# Editing a nanobody against a methionine-rich surface of a copper-binding protein

Methionine, with its flexible, nonpolar, sulfur-bearing side chain, is the signature residue of this site on a copper-binding protein from Burkholderiales. The binder is a nanobody, numbered sequentially along its chain. Every structure and effect described here is computed, and none comes from a binding measurement.

Target sequence: MSIIKFLALSIFTAAAFHTAIAADHSMSATASASANSTNSDMTDGEVKKIDKSANKITLKHGDIKNLDMPGMTMVFRLKDPAVLDTFKVGDKVKFKAEKADGAIFATEIQVAK

Starting nanobody: QVQLVETGGGLVQAGGSLRLSCAASGNIRRIYYMGWYRQAPGKQRELVAAIIDGRKIKYADSVQGRFTISRDNAKNAVYLQMNSLTPEDTAVYFCNAIASTDDDPDDFEDYWGQGTQVTVSS

This is the structural model for those sequences.
Amino acid sequence: MSIIKFLALSIFTAAAFHTAIAADHSMSATASASANSTNSDMTDGEVKKIDKSANKITLKHGDIKNLDMPGMTMVFRLKDPAVLDTFKVGDKVKFKAEKADGAIFATEIQVAK
Amino acid sequence: QVQLVETGGGLVQAGGSLRLSCAASGNIRRIYYMGWYRQAPGKQRELVAAIIDGRKIKYADSVQGRFTISRDNAKNAVYLQMNSLTPEDTAVYFCNAIASTDDDPDDFEDYWGQGTQVTVSS
């Protein structure tokens, strides 16, 4: 499901990721900053603002590859409001983003350390 | 509060052209990002073209050289000229903007239009 956005868009990565629709198993490209073997779809971010009444969190984030979005400071919605109690301004986080109903949600957000 | 309205979709034969338009309205303070995504049946939504910070333009490789994005900042609008269309370009095309409003002028939020269908017949 992921990604073949514009087929060639992911070519900006050394071809290690983007062939993966059908059984892509392979490509174990050794190139890496190697950091990507576990949460490769997650984005790094920093909490800039929390709005519990609107169930929103503002993150200064790096590139979001599955949405082809560059790094910026942006408001994300959360599906589970209790998650907001676990963060504070200044926390560094990792998260996944998805688009639903005209808004972008952070769906697997956790403190990064 | 922010609304994006797409126009210009339709049915066209392969080799033909279409021009999509998207205008943003509402209490917009600043637009950081505005552009086009598309979603073909059974596939995920993918970037087509975007203008970032009013100056940087990105295209998907599959449309490079055939599609041209342009903007009219006075109207908060972007346009997508699509030439040399093929059946693989058939999709719903969505306008997307990342903008701040007068209510939250320092924080950007994404907005999406409802989409306009483009169908390219062979």

At the outset, binder Y32 (CDR1) and I98 and F108 (CDR3) rest against target M72, and the F108 backbone hydrogen-bonds to that of target V75. Binder D107 and E109 form salt bridges with target K49 and K56, respectively. Each mutant is compared with its parent, the best design up to that point.

## D110L

Binder D110, in CDR3, lies against target M74 and I104. Relative to the parent, D110L seems to leave predicted complex formation unaffected, and it is not kept. Leucine retains I104 but loses M74, so a nonpolar side chain brings no evident gain despite the nonpolar neighbors.

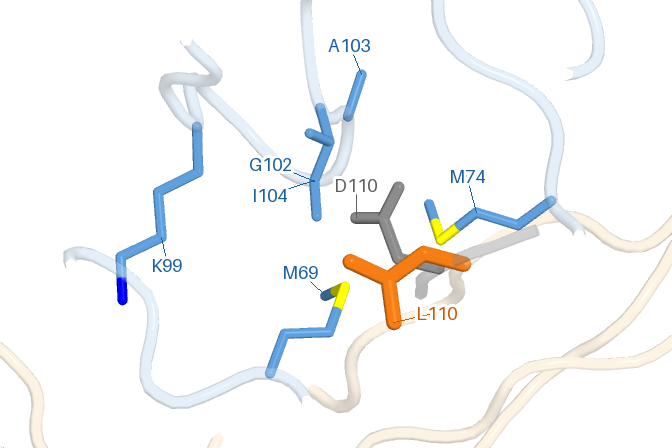
D110L, with the old side chain in gray, the new one in orange and target residues, including M74 and I104, in blue. In every panel, a dashed line is a polar contact in that particular model; a bond that most other predictions lack is treated as absent in the text.

## Y59F

Binder Y59, in CDR2, has no lasting contact with the target. In simulations of the complex, Y59F is predicted to bind about as favorably as the parent, which stays. Phenylalanine also stands clear, so the missing hydroxyl probably had no interface role.

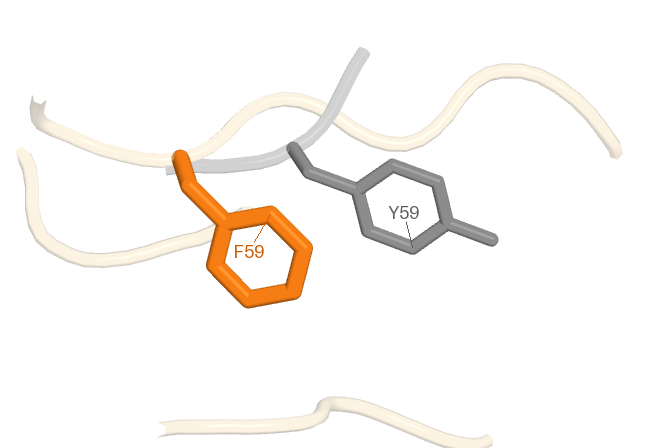
Y59F, with no target residue near enough to be drawn.

## D110P

Proline replaces the binder aspartate beside target M74 and I104. In a word, the prediction is neutral, and the parent stands. Proline only grazes target G102, suggesting that the aspartate's contacts contribute little in this parent.

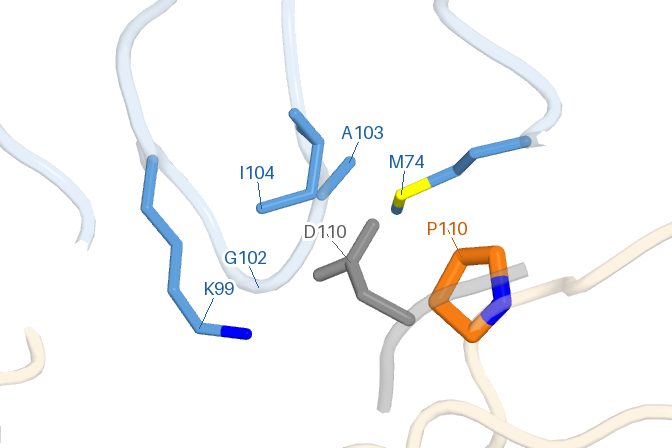
D110P near target M74, G102 and I104.

## I52L/Y59K/D110E

In the binder, CDR2 residue I52 brushes target P70, Y59 has no partner, and D110 meets target M74 and I104. For this mutant, predicted binding persists essentially unchanged, and the edits are dropped. E110 keeps I104 and forms a salt bridge with target K99, L52 skims target D68 and P70, and K59 stays unengaged. Binder K58 also settles against D68, yet the new contacts yield no net benefit.

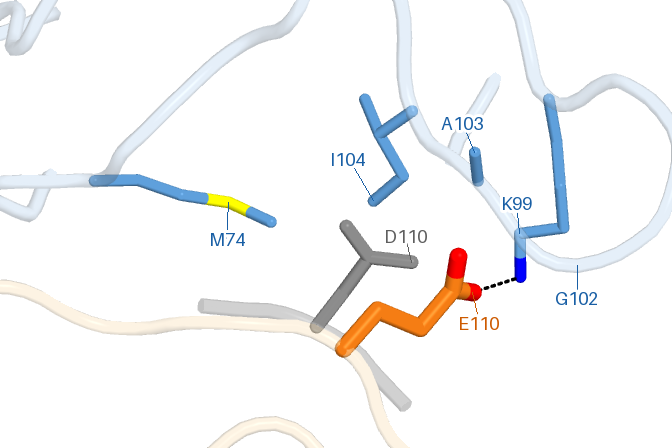
D110E with target M74, K99 and I104.

## D110V

Valine, short and branched, replaces binder D110 next to target M74 and I104. Relative to the parent, D110V appears to leave modelled binding unaffected and is not retained. The pose shifts, placing valine against target G102 and A103 and binder F108 against M74. One set of contacts may simply substitute for another.

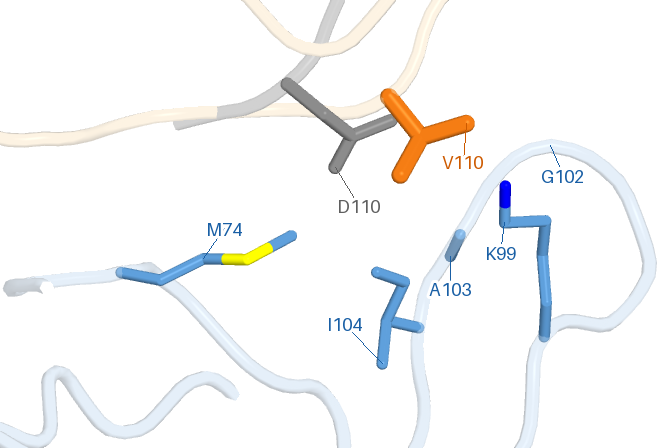
D110V among target M74, G102, A103 and I104.

## K58F

Binder K58, in CDR2, makes glancing contact with target D68. The K58F mutant is computed to bind about as well as the parent, which remains in place. The nanobody adopts a different pose, with phenylalanine against target D101 and G102, so this says little about how an aromatic ring would suit the original location.

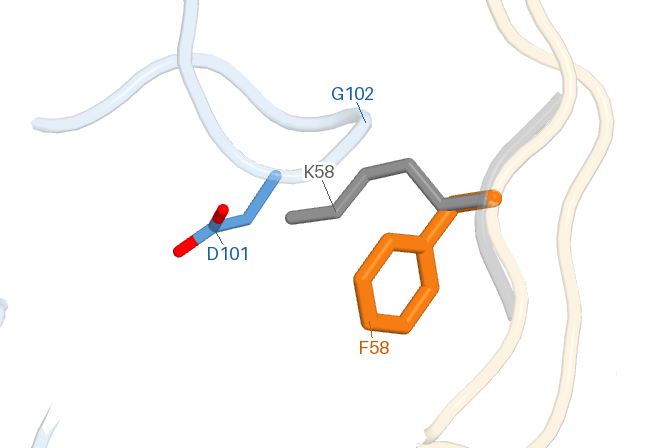
K58F with target D101 and G102, the old binder laid onto the new pose.

## I52F

Binder I52 makes only light contact with target P70. The predicted verdict on I52F is better, and it becomes the parent. Phenylalanine lies against target D68, while binder D104 gains a salt bridge with target K49. The larger ring plausibly reaches loop surface that isoleucine cannot, although the distant salt bridge may also contribute.

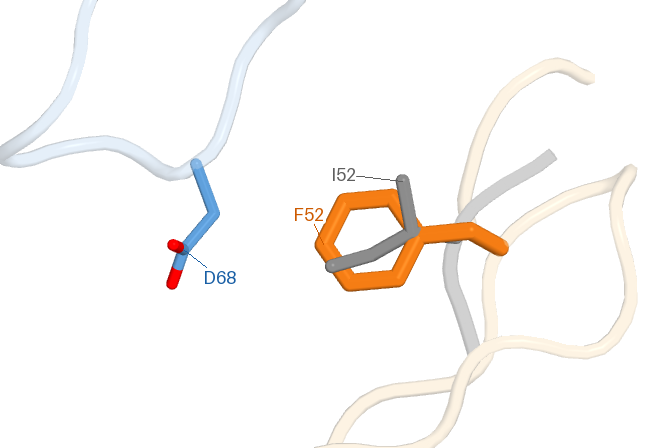
I52F beside target D68, the old binder laid onto the new pose.

## F52I/K56Y/E109Y

Binder F52 rests on target D68, and binder K56, also in CDR2, forms a salt bridge with it. Binder E109 pairs with the target's own K56 and touches V75. With these edits, predicted binding deteriorates, and the parent is kept. In a different pose, I52 meets target G102 and A103, Y109 meets T73, and Y56 finds no partner. Losing the charge pairs is a plausible cause, but the reversal of I52F cannot be separated from it.

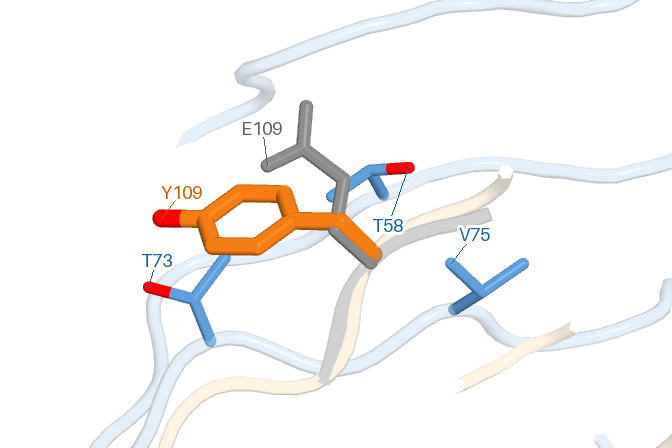
E109Y with target T58, T73 and V75, the old binder laid onto the new pose.

## D110E

Binder D110, still against target M74 and I104, is lengthened by a methylene group. Relative to the parent, D110E is predicted to disfavor complex formation and is discarded. Glutamate only skims target G102, A103 and I104. Binder F108 gains M74, but the salt bridges from binder D107 to target K49 and from binder E109 to target K56 disappear. In this parent, the longer side chain may unsettle the rest of CDR3.

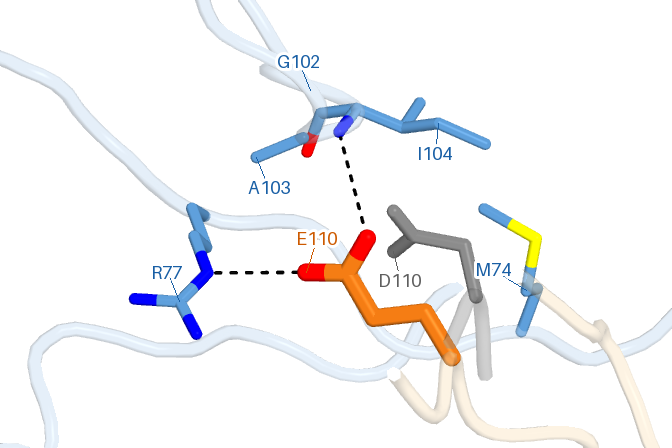
D110E near target M74, G102, A103 and I104.

## D107V

Binder D107, in CDR3, forms a salt bridge with target K49. In simulations, D107V is predicted to bind more favorably than the parent and replaces it. Valine lightly touches target T58, T73 and V75, and binder D104 also loses its pairing with K49. Exposed salt bridges are often worth little, and valine, which favors extended backbone conformations, may better suit a position alongside the target's strand.

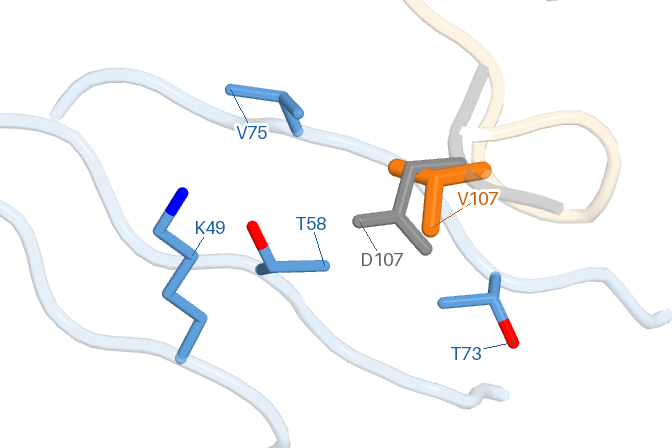
D107V with target K49, T58, T73 and V75.

## D110T

In the current parent, binder D110 leans on target I104. The one-word prediction for D110T is worse, so aspartate stays. Threonine makes only faint contact with target M74, G102 and I104. Binder F52 leaves target D68, and binder N96 loses a hydrogen bond to target K99, so the cost may arise away from the edit itself.

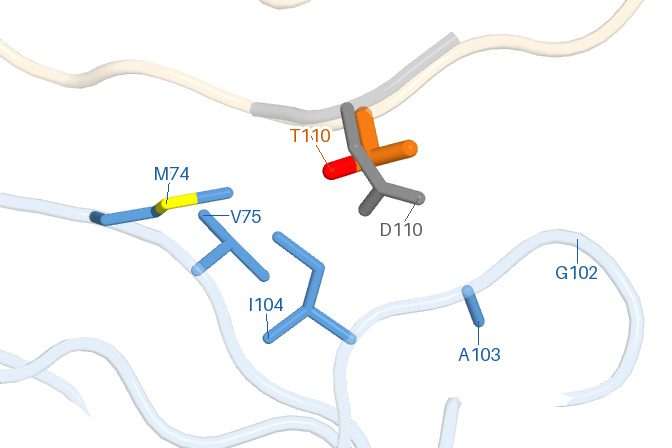
D110T near target M74, G102 and I104.

## V107F/F108L/E109D

These binder residues run along a target strand. V107 brushes target T58, T73 and V75; F108 covers M72 and shares backbone hydrogen bonds with T73 and V75; E109 pairs with K56 and touches V75. Predicted binding deteriorates sharply, and the parent is retained. No reliable pose emerges, so no new contacts can be read. Extra bulk, a lost ring and a shorter acid could each disturb the strand pairing, but none can be singled out.

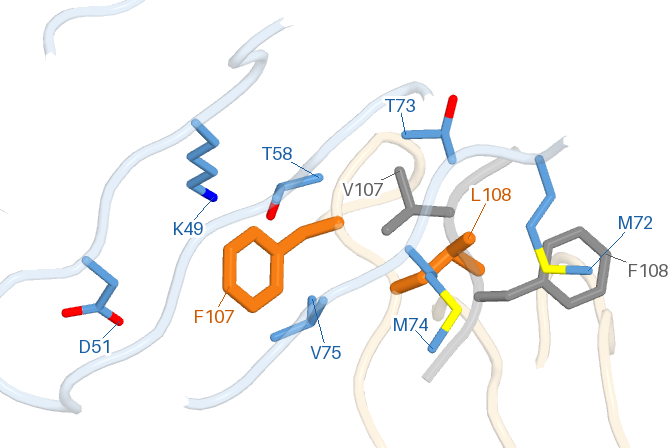
F108L and V107F with target T58, M72, T73, M74 and V75.

## D102S

Binder D102, in CDR3, has no persistent partner on the target. Relative to the parent, D102S seems to leave predicted complex formation unaffected and is not adopted. Serine likewise stays clear, which probably explains the indifference. A salt bridge appears between binder D110 and target K99 without evident benefit.

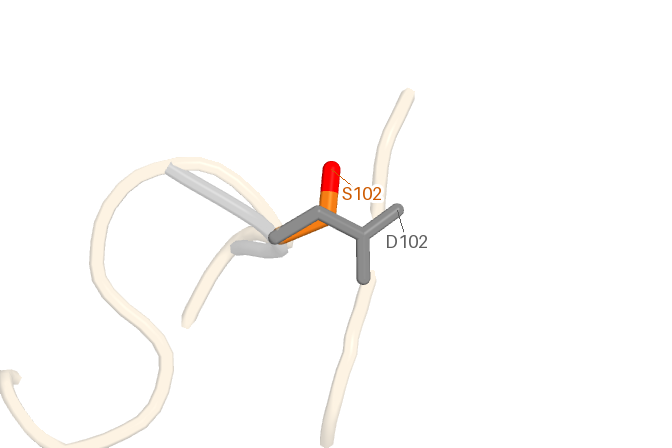
D102S, with no target residue close enough to be drawn.

## Y33K/K58E/D110E

Binder Y33, in CDR1, grazes target K99; binder K58 lies against target D68 in a salt bridge; and binder D110 touches target I104. In simulations, the mutant is predicted to bind more favorably and becomes the parent. The pose shifts, and E110 hydrogen-bonds to the backbone of I104 while resting against that residue. Binder framework residue R45 gains contact with target D101, including a backbone hydrogen bond.

There are apparent costs as well. Binder F52 leaves D68, and hydrogen bonds are lost from binder N96 to K99 and from binder W112 to the target G102 backbone. K33 sits near K99 and E58 near D68, both normally repulsive arrangements. The new seating may outweigh these, but no single edit earns the credit, particularly as D110E alone was unfavorable in an earlier parent.

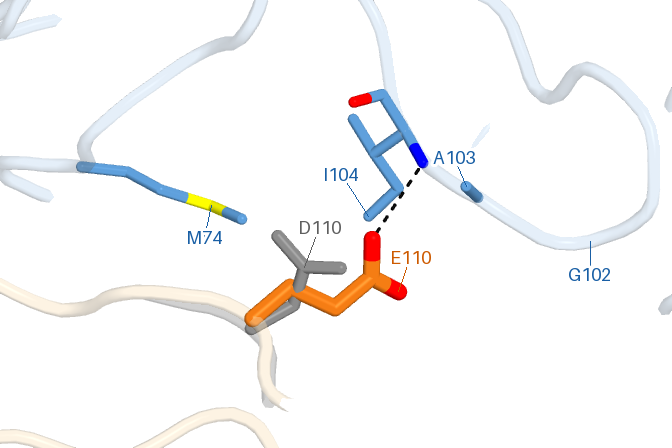
D110E with target M74, G102, A103 and I104, the old binder laid onto the new pose.

## Y59K/F108W/E110I

Binder Y59 is unengaged, F108 covers target M72 while pairing with the T73 and V75 backbone, and E110 holds the backbone of target I104. In brief, the prediction is far worse, and the parent stands. W108 preserves its predecessor's contacts and adds target M74, I110 meets M74, A103 and I104, and K59 remains free. However, the pose shifts, and the E110 hydrogen bond is gone, along with those from binder Y37 to target K99 and binder R45 to target D101. Added nonpolar contact apparently fails to compensate, though the responsibility cannot be divided among the edits.

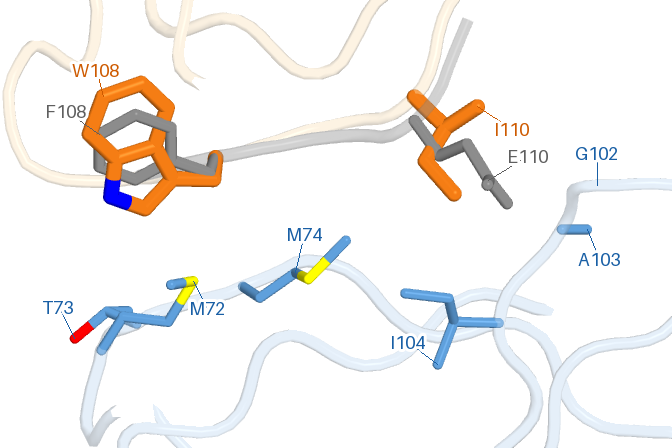
F108W and E110I with target M72, M74, A103 and I104.

## E110Y

Tyrosine replaces binder E110, which rests on target I104 and hydrogen-bonds to its backbone. Predicted binding deteriorates greatly, and glutamate is kept. The ring spreads over target M74, G102, A103 and I104, but the pose shifts and binder Y37 and R45 again lose their hydrogen bonds. Binder E58 moves away from target D68, to no avail. In this parent, glutamate probably helps hold a seating that the bulky ring cannot support.

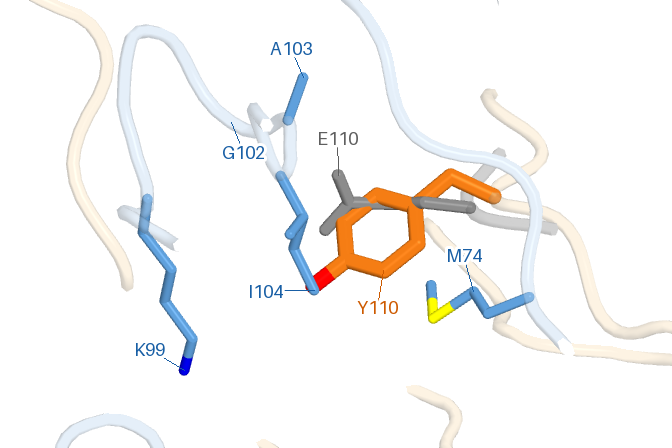
E110Y among target M74, G102, A103 and I104.

## F108V

Binder F108 lies over target M72, its backbone paired with target T73 and V75. Relative to the parent, F108V is predicted to strongly disfavor complex formation and is rejected. Valine keeps the backbone bonds and touches both M72 and M74, but the pose shifts and binder Y32 loses target P70. The contacts explain the size of the loss poorly; a broad ring may fit against methionine sulfur more snugly than valine can.

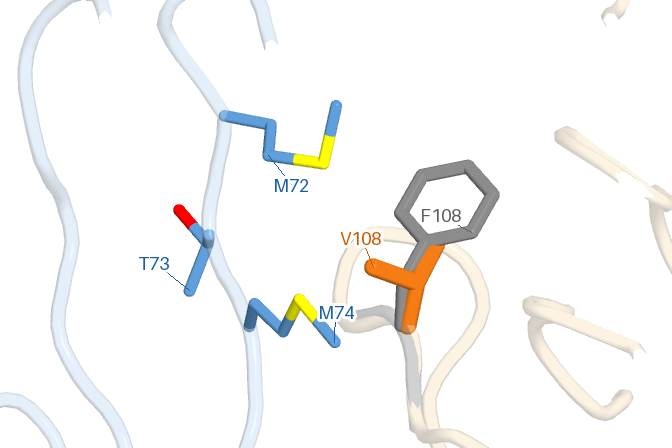
F108V with target M72, T73 and M74.

## The resulting design

The best design carries Y33K/I52F/K58E/D107V/D110E. It is predicted to bind far better than the starting nanobody, and its interface is modelled with confidence.

Final nanobody: QVQLVETGGGLVQAGGSLRLSCAASGNIRRIYKMGWYRQAPGKQRELVAAIFDGRKIEYADSVQGRFTISRDNAKNAVYLQMNSLTPEDTAVYFCNAIASTDDDPDVFEEYWGQGTQVTVSS

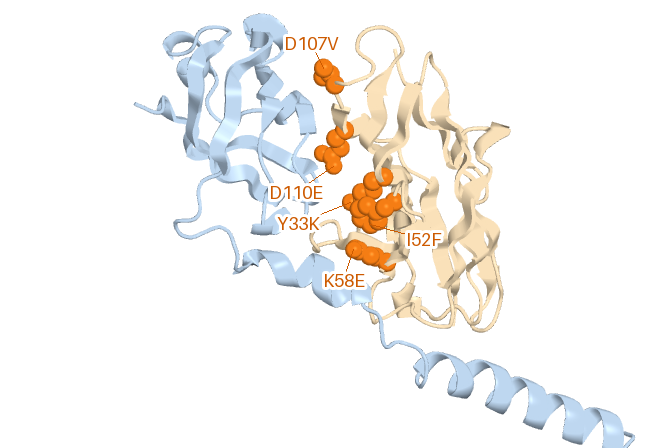
The final complex, with the target in pale blue, the binder in pale orange and the side chains that differ from the start as orange spheres.

## What the target asks of a binder

The predictions favor a CDR3 that pairs its backbone with target T73 and V75. Along this stretch they favor valine at binder position 107, against T73, and phenylalanine at 108, over M72. Glutamate at 109 supplies a salt bridge to target K56, although it is never edited alone. Binder Y32 and I98 cover target P70, M72 and M74.

On one flank, the final pose favors glutamate at binder position 110, bonded to the target I104 backbone, with framework residues Y37, R45 and W112 engaging target K99, D101, G102 and A103. This preference depends on context, since several side chains at 110 are interchangeable in the starting design. On the other flank, binder K56 pairs with target D68. Phenylalanine at 52 helps when introduced but later loses its contact, and K33 and E58 are supported only in combination with E110.

The predictions argue against shrinking binder F108 to valine, placing tyrosine at 110 in the final pose, or changing 107 to 109 together to the residues tried here. The single edits at the unengaged binder positions 59 and 102 offer nothing, and salt bridges to target K49 appear dispensable. Extra nonpolar contact is not favored when it comes at the expense of the hydrogen bonds that appear to seat the nanobody.